The target was a DUF4890 domain-containing protein from Larkinella, represented by a sequence that may cover just one domain. Its largely helical site mixed leucines and aromatic residues with many lysines and arginines, and the starting design was a helical minibinder of 74 residues.

Target sequence: MHRVILSAAIVLLLSGPLRAQSTLSAEQKTQLKAWQEANLAELNLTEEQKPKVEAIQQTYRQGLADLKNSNGSRLAKYRTYNDLKERRNQQMSEVLTREQYKTYRQQQEEQEKELKKRRSSRN

Starting binder: MSKKKSKVELLIEMFGIDLDKLEESKEEYIKNNPEEAELFEGMTPEEATDEFIRFVLFNLFIYNDDLFEVLLSQ

In silico complex, binder last:
């Protein structure tokens, strides 16, 4: 049994909103899927690239499923998660053209820019 | 449709995430979990805050079976 009480700030943030919204609606799942499909569409994959990219994504999803079912500390799991993302990036770089890979990386960086915008608005 | 929401915007709206409260909780988290402080080694304060937010969001999704779908949709 871990020290859930000692991690109270994180557990409260995870448990409170999580308990209030512990399920995703069918509409939310559809919205997330549509978001992912839109990002893939921006890459303008060739017919030869499509099955290769899908295989890379399946490998990534399987890695996440294995991680979810594993035992480990929060930090160890987070490090494995980052390793999975880096492996996916490396695999994508082997399949995508230089221009497609730039778009793929920009999609990931867009999330980082949005976090900075929201924090910078406090200034 | 004129503008697509970023994934971050979508998640903040779905879960009512309070970024200020998350940022304020970092010091208490590290006090109670000092071995995890190495996650932030070599980072500026802004980088460490961003990393902490990502770490918390990951833990939110990986430890809840139904919310795990959020990670799969990436």
């Amino acid at each position: 049994m871990h020290r859930v009480i000692l991690s109270a700030a994180i557990v409260l943030l995870l448990s409170g909103p999580l308990r209030a919204q512990s399920t995703l609606s069918a509409e939310q799942k559809t919205q997330l899927k549509a978001w992912q499909e839109a990002n893939l569409a921006e890459l303008n994959l060739t017919e030869e690239q499509k099955p290769k990219v899908e295989a890379i994504q399946q490998t990534y999803r399987q890695g996440l499923a294995d991680l979810k079912n594993s035992n480990g500390s929060r930090l160890a799991k987070y490090r494995t998660y980052n390793d999975l993302k880096e492996r996916r990036n490396q695999q994508m770089s082997e399949v995508l053209t230089r221009e497609q890979y730039k778009t793929y990386r920009q999609q990931q960086e867009e999330q980082e820019k949005e976090l900075k915008k929201r924090r910078s608005s406090r200034n | 449709m004129s503008k697509k929401k970023s994934k971050v915007e979508l998640l903040i709206e779905m879960f009512g995430i309070d970024l200020d409260k998350l940022e304020e909780s970092k010091e208490e988290y590290i006090k109670n979990n000092p071995e995890e402080a190495e996650l932030f080694e070599g980072m500026t304060p802004e980088e460490a805050t961003d990393e902490f937010i990502r770490f918390v969001l990951f833990n939110l999704f990986i430890y809840n079976d139904d919310l795990f779908e959020v990670l799969l949709s990436q």

All structures and binding changes described here came from computation, and none was measured. Each mutant was compared with the reference, the best design up to that point.

## Mutant 1: D50E

Binder Asp50, in helix 4, formed a salt bridge with target Arg119 but lay near the like-charged Glu112. Computed binding held steady with D50E. The longer glutamate kept the bridge and reached target Lys116, but the starting design remained the reference.

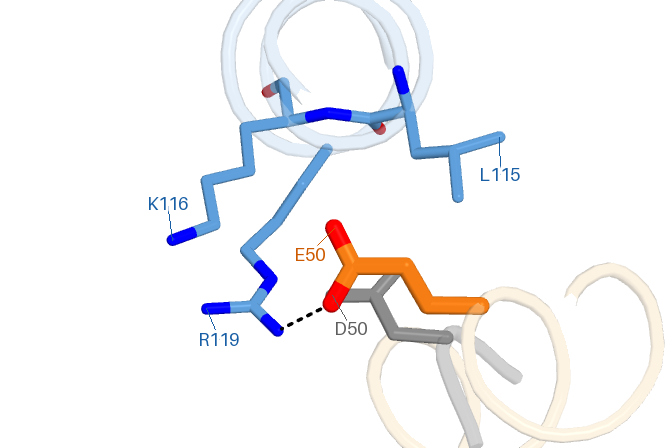
D50E beside target Leu115, Lys116 and Arg119, with the old side chain gray, the new one orange and target residues blue. The close-ups each come from a single predicted structure, whose polar contacts are dashed; only those that persist from model to model count as bonds in the text.

## Mutant 2: Q74L

The binder's last residue, Gln74, hydrogen-bonded to target Tyr81. Q74L performed about the same in silico. Leucine lost that bond, but its backbone bonded to target Arg88, possibly compensating.

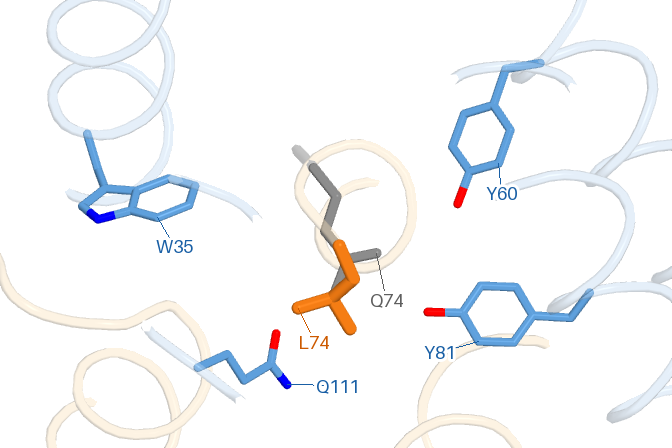
Q74L with target Trp35, Tyr60, Tyr81 and Gln111.

## Mutant 3: L71I

In binder helix 5, Leu71 rested against target Tyr81. L71I was expected neither to help nor to hurt. Isoleucine instead met target Leu32 and made a backbone hydrogen bond to Gln36, apparently trading one hydrophobic partner for another.

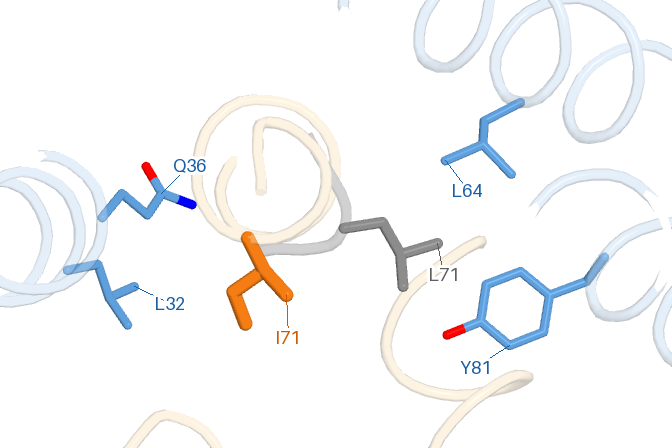
L71I among target Leu32, Gln36, Leu64 and Tyr81.

## Mutant 4: N59Q

Asn59, in binder helix 4, lay against target Arg74. N59Q outperformed the reference in silico and replaced it. Glutamine still touched Arg74, while binder Phe61 gained packing with target Leu64 and Tyr81, and binder Met14 with target Gln31. The longer amide may have let the helix settle more favorably.

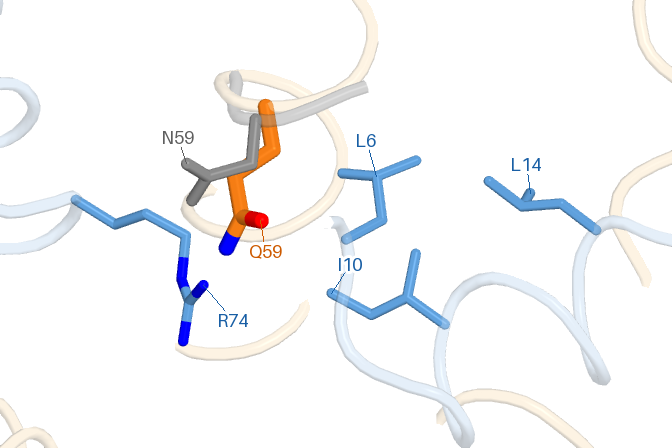
N59Q with target Leu6, Ile10, Leu14 and Arg74.

## Mutant 5: S6T

Just before binder helix 1, Ser6 touched target Gln111. By the model, S6T was about as likely to bind as the N59Q reference. Threonine contacted target Glu110 instead, a seemingly equivalent arrangement for a small hydroxyl side chain.

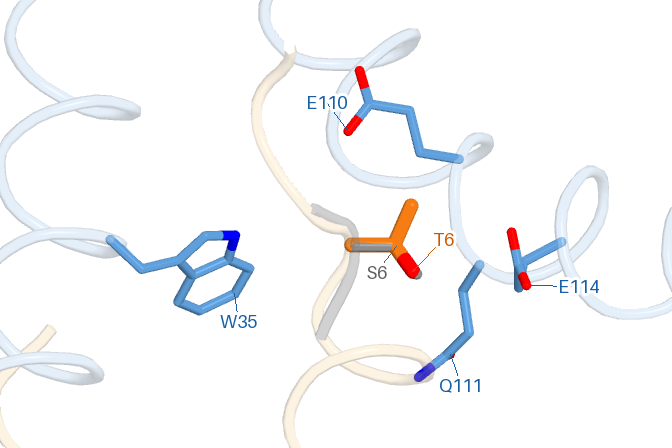
S6T near target Trp35, Glu110, Gln111 and Glu114.

## Mutant 6: F55H

Binder Phe55, in helix 4, nestled against target Arg74, Leu75 and Tyr78. With F55H, computed binding went down, and the mutation was dropped. Histidine retained Arg74 and Tyr78 but lost Leu75. Its smaller, more polar ring probably suited this largely nonpolar patch less well.

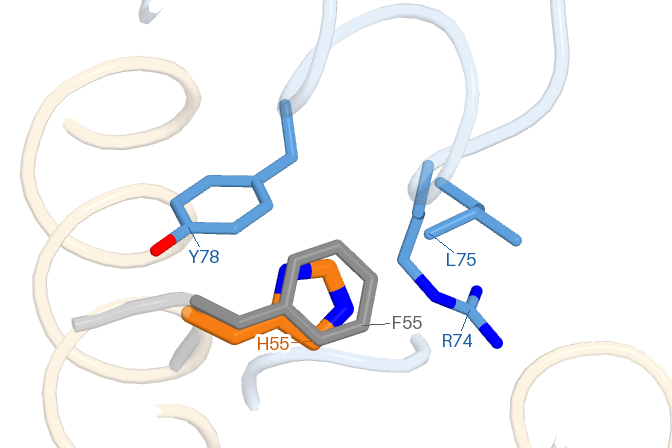
F55H against target Arg74, Leu75 and Tyr78.

## Mutant 7: K7F

Lys7, in binder helix 1, contacted target Trp35 and Gln111. K7F made no appreciable difference in silico. Phenylalanine kept only Trp35, suggesting that lysine's hydrocarbon stem already served that ring adequately.

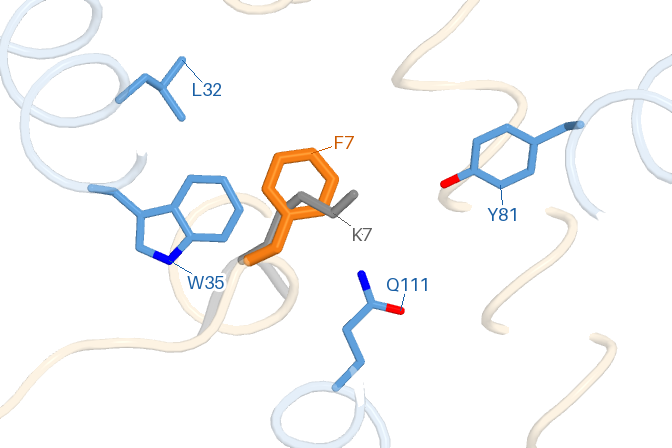
K7F with target Leu32, Trp35, Tyr81 and Gln111.

## Mutant 8: E46D

Binder Glu46, in helix 4, only grazed target Arg119. Computed binding stayed level with E46D. Aspartate moved against Arg119 and formed a salt bridge, but exposed ion pairs compete with water, which may explain the lack of benefit.

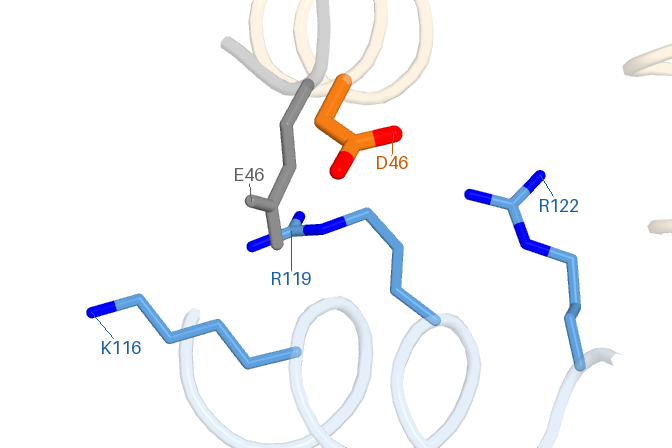
E46D near target Lys116, Arg119 and Arg122.

## Mutant 9: L72Q

Near the end of binder helix 5, Leu72 leaned on target Arg61 and Leu64. L72Q was more likely to bind, by the model, and became the reference, carrying N59Q with it. Glutamine kept Arg61 and gave up Leu64, while neighboring binder Leu71 gained packing with target Leu32 and lost a backbone bond to Gln36. A polar side chain may suit the arginine's surroundings, though the contacts offered no clear explanation.

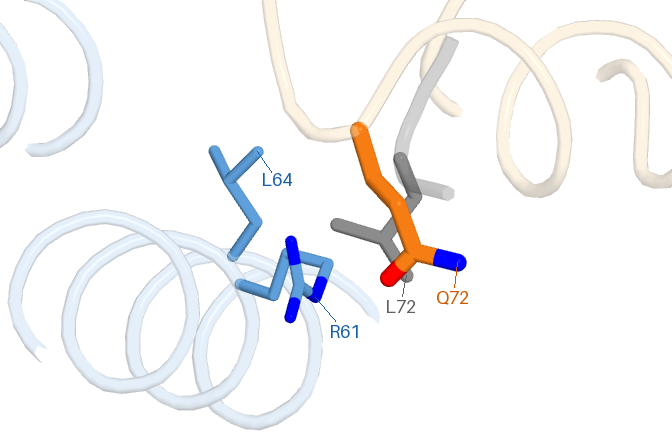
L72Q beside target Arg61 and Leu64.

## Mutant 10: S6T

Binder Ser6 still touched target Gln111 in the N59Q+L72Q reference. On this background, S6T left computed binding essentially unchanged. Threonine again switched to target Glu110, and its extra methyl seemed to add little.

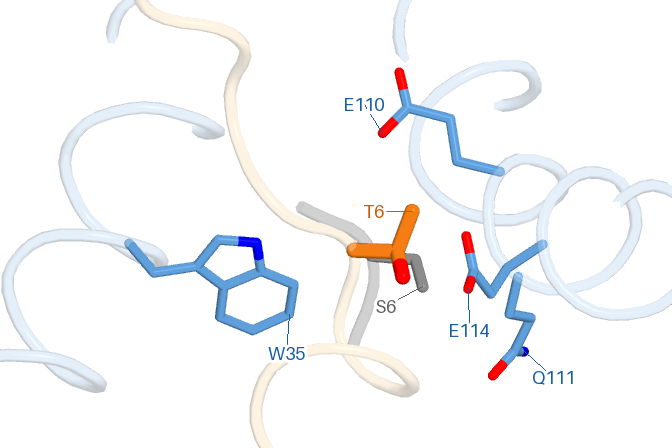
S6T with target Trp35, Glu110, Gln111 and Glu114.

## Mutant 11: E36D

Glu36, in binder helix 3, lay along target Arg74 and formed a salt bridge with it. E36D matched the reference in silico. Aspartate lost the packing but kept the bridge, and binder Glu35 also paired with Arg74, so acid length appeared unimportant.

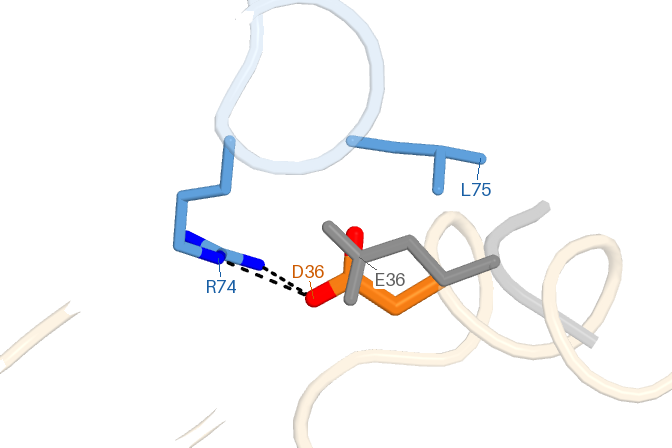
E36D beside target Arg74 and Leu75.

## Mutant 12: R54T

Binder Arg54, in helix 4, rested on target Glu112. The model rated R54T about as likely to bind as the reference. Threonine touched target Tyr78 instead, suggesting that the positive charge was dispensable.

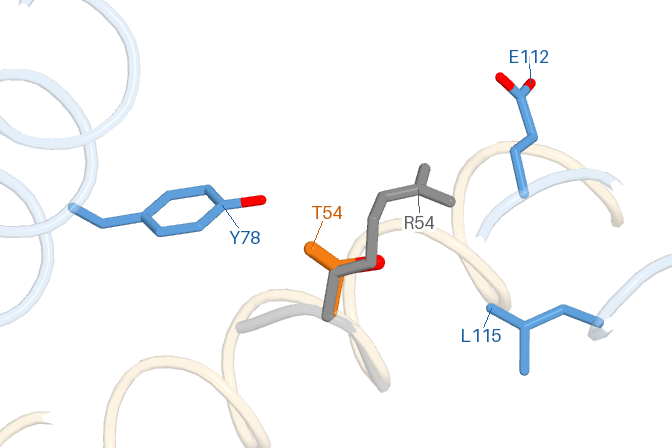
R54T with target Tyr78, Glu112 and Leu115.

## Mutant 13: L39Y

In binder helix 3, Leu39 packed against target Leu75 and Tyr78. L39Y was predicted to be neutral. Tyrosine kept both partners and reached target Arg79, while binder Tyr29, Asn33 and Glu36 lost their polar links to target Arg74. Gains and losses may have canceled.

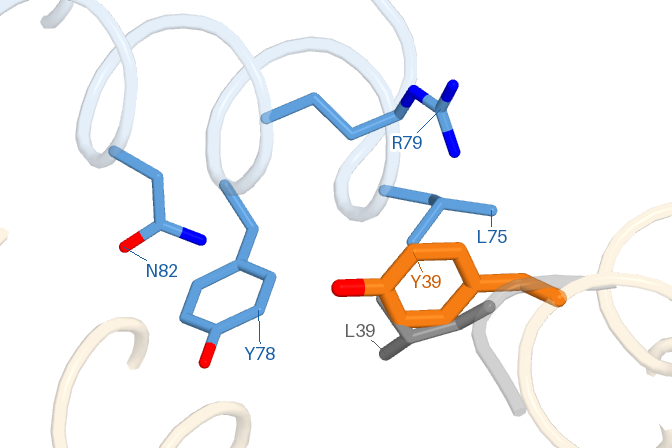
L39Y among target Leu75, Tyr78, Arg79 and Asn82.

## Mutant 14: D50F

Binder Asp50 now touched target Leu115 as well as pairing with Arg119. Computed binding hardly moved with D50F. Phenylalanine spread across target Leu115, Lys116 and Arg119, so nonpolar packing perhaps substituted for the lost salt bridge.

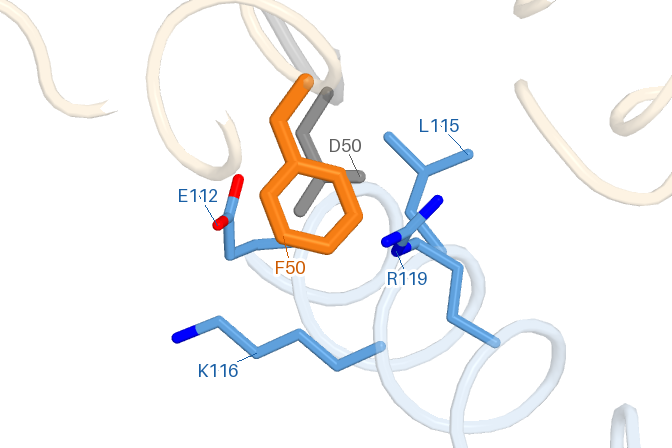
D50F near target Glu112, Leu115, Lys116 and Arg119.

## Mutant 15: F58L

Phe58, in binder helix 4, sat among target Leu67, Lys77, Tyr78 and Tyr81. F58L underperformed in silico and was set aside. Leucine touched the tyrosines but no longer reached Leu67 or Lys77, probably underfilling a pocket that suited a broad aromatic ring.

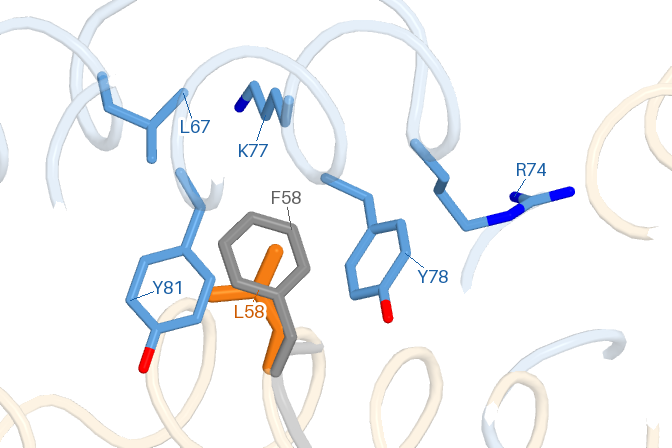
F58L with target Leu67, Arg74, Lys77, Tyr78 and Tyr81.

## Mutant 16: Y29D

Binder Tyr29, in helix 2, hydrogen-bonded to target Arg74. Y29D ran level with the reference in silico. Aspartate formed a salt bridge there instead, while binder Asn33 lost its bond to that arginine. Either polar partner seemed acceptable.

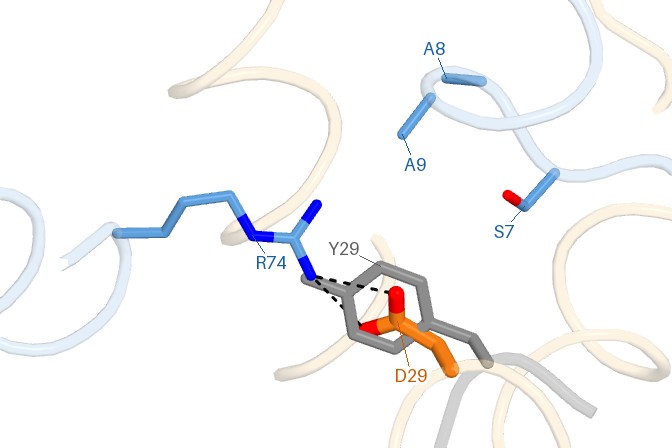
Y29D with target Ser7, Ala8, Ala9 and Arg74.

## Mutant 17: S73F

In the binder's tail, Ser73 hydrogen-bonded to target Arg61 and, through its backbone, to Gln57 and Arg88. S73F was expected to hurt and was not kept. Phenylalanine merely lay against Arg61, with all those bonds gone. The bulky ring likely displaced the tail from its polar anchorage.

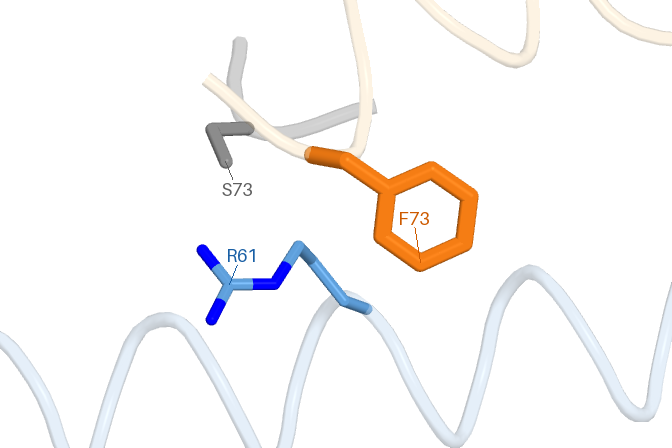
S73F beside target Arg61, with the old binder overlaid on the new pose.

## Mutant 18: F15Y

Phe15, in binder helix 1, contacted target Leu24. By the model, F15Y was no more or less likely to bind. Tyrosine preserved that contact and added target Gln21, so there appeared to be room for a hydroxyl but little reward.

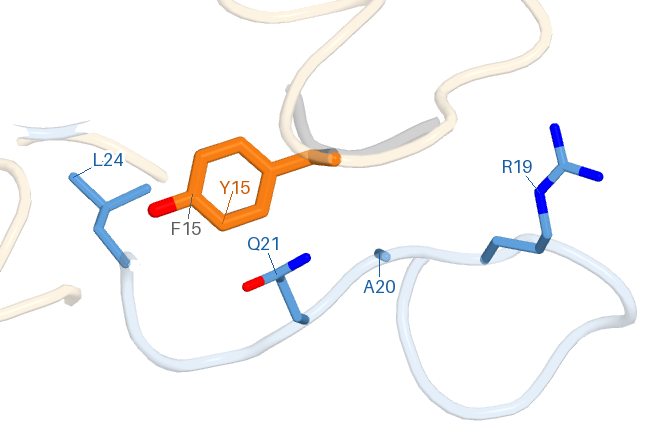
F15Y near target Arg19, Ala20, Gln21 and Leu24.

## Mutant 19: E38M

Binder Glu38, in helix 3, touched target Leu75 and formed a salt bridge with Arg79. E38M left computed binding about where it was. Methionine retained only Leu75, suggesting that the bridge contributed little.

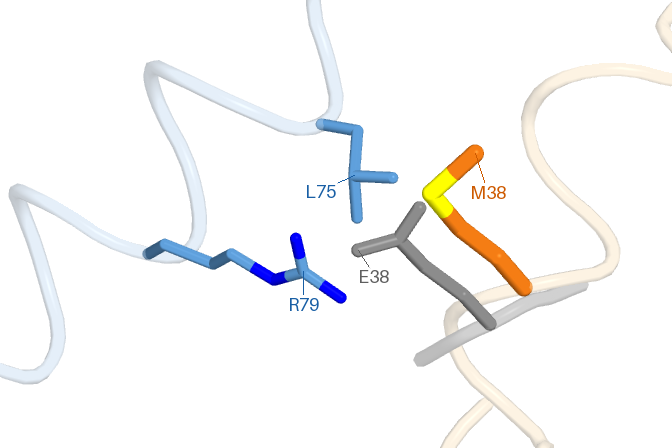
E38M beside target Leu75 and Arg79.

## The final design and the target's preferences

The best design was N59Q+L72Q. It outperformed the start in silico and had a confidently predicted interface.

Final binder: MSKKKSKVELLIEMFGIDLDKLEESKEEYIKNNPEEAELFEGMTPEEATDEFIRFVLFQLFIYNDDLFEVLQSQ

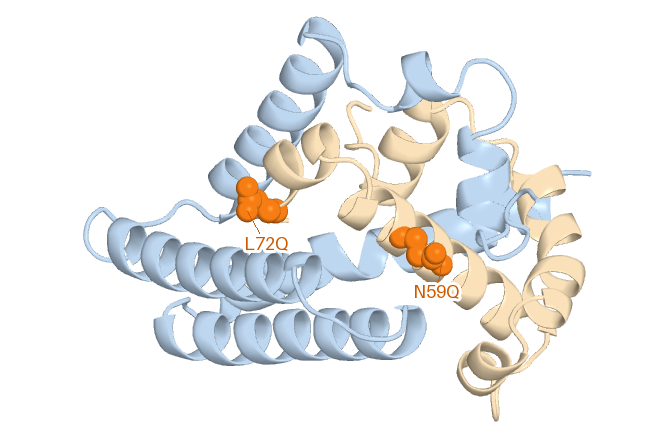
The final complex, with the target pale blue, the binder pale orange and the changed side chains, Gln59 and Gln72, as orange spheres.

The predictions favored large, nonpolar aromatics at binder positions 55 and 58, on either side of target Tyr78, with Phe55 reaching Arg74 and Leu75 and Phe58 reaching Leu67, Lys77 and Tyr81. Binder Leu10, Met14, Val70 and Leu71 covered another hydrophobic patch around target Leu32, though of these only Leu71 was varied.

Polar side chains were preferred elsewhere: glutamine at binder position 59 beside target Arg74, glutamine at 72 beside target Arg61, and the small, hydrogen-bonding serine at 73. Binder positions 29, 36, 38, 46, 50 and 54 tolerated substitution, and adding or removing a salt bridge there barely shifted computed binding. What the predictions argued against was a more polar ring at 55, a smaller aliphatic side chain at 58, and a bulky hydrophobe at 73.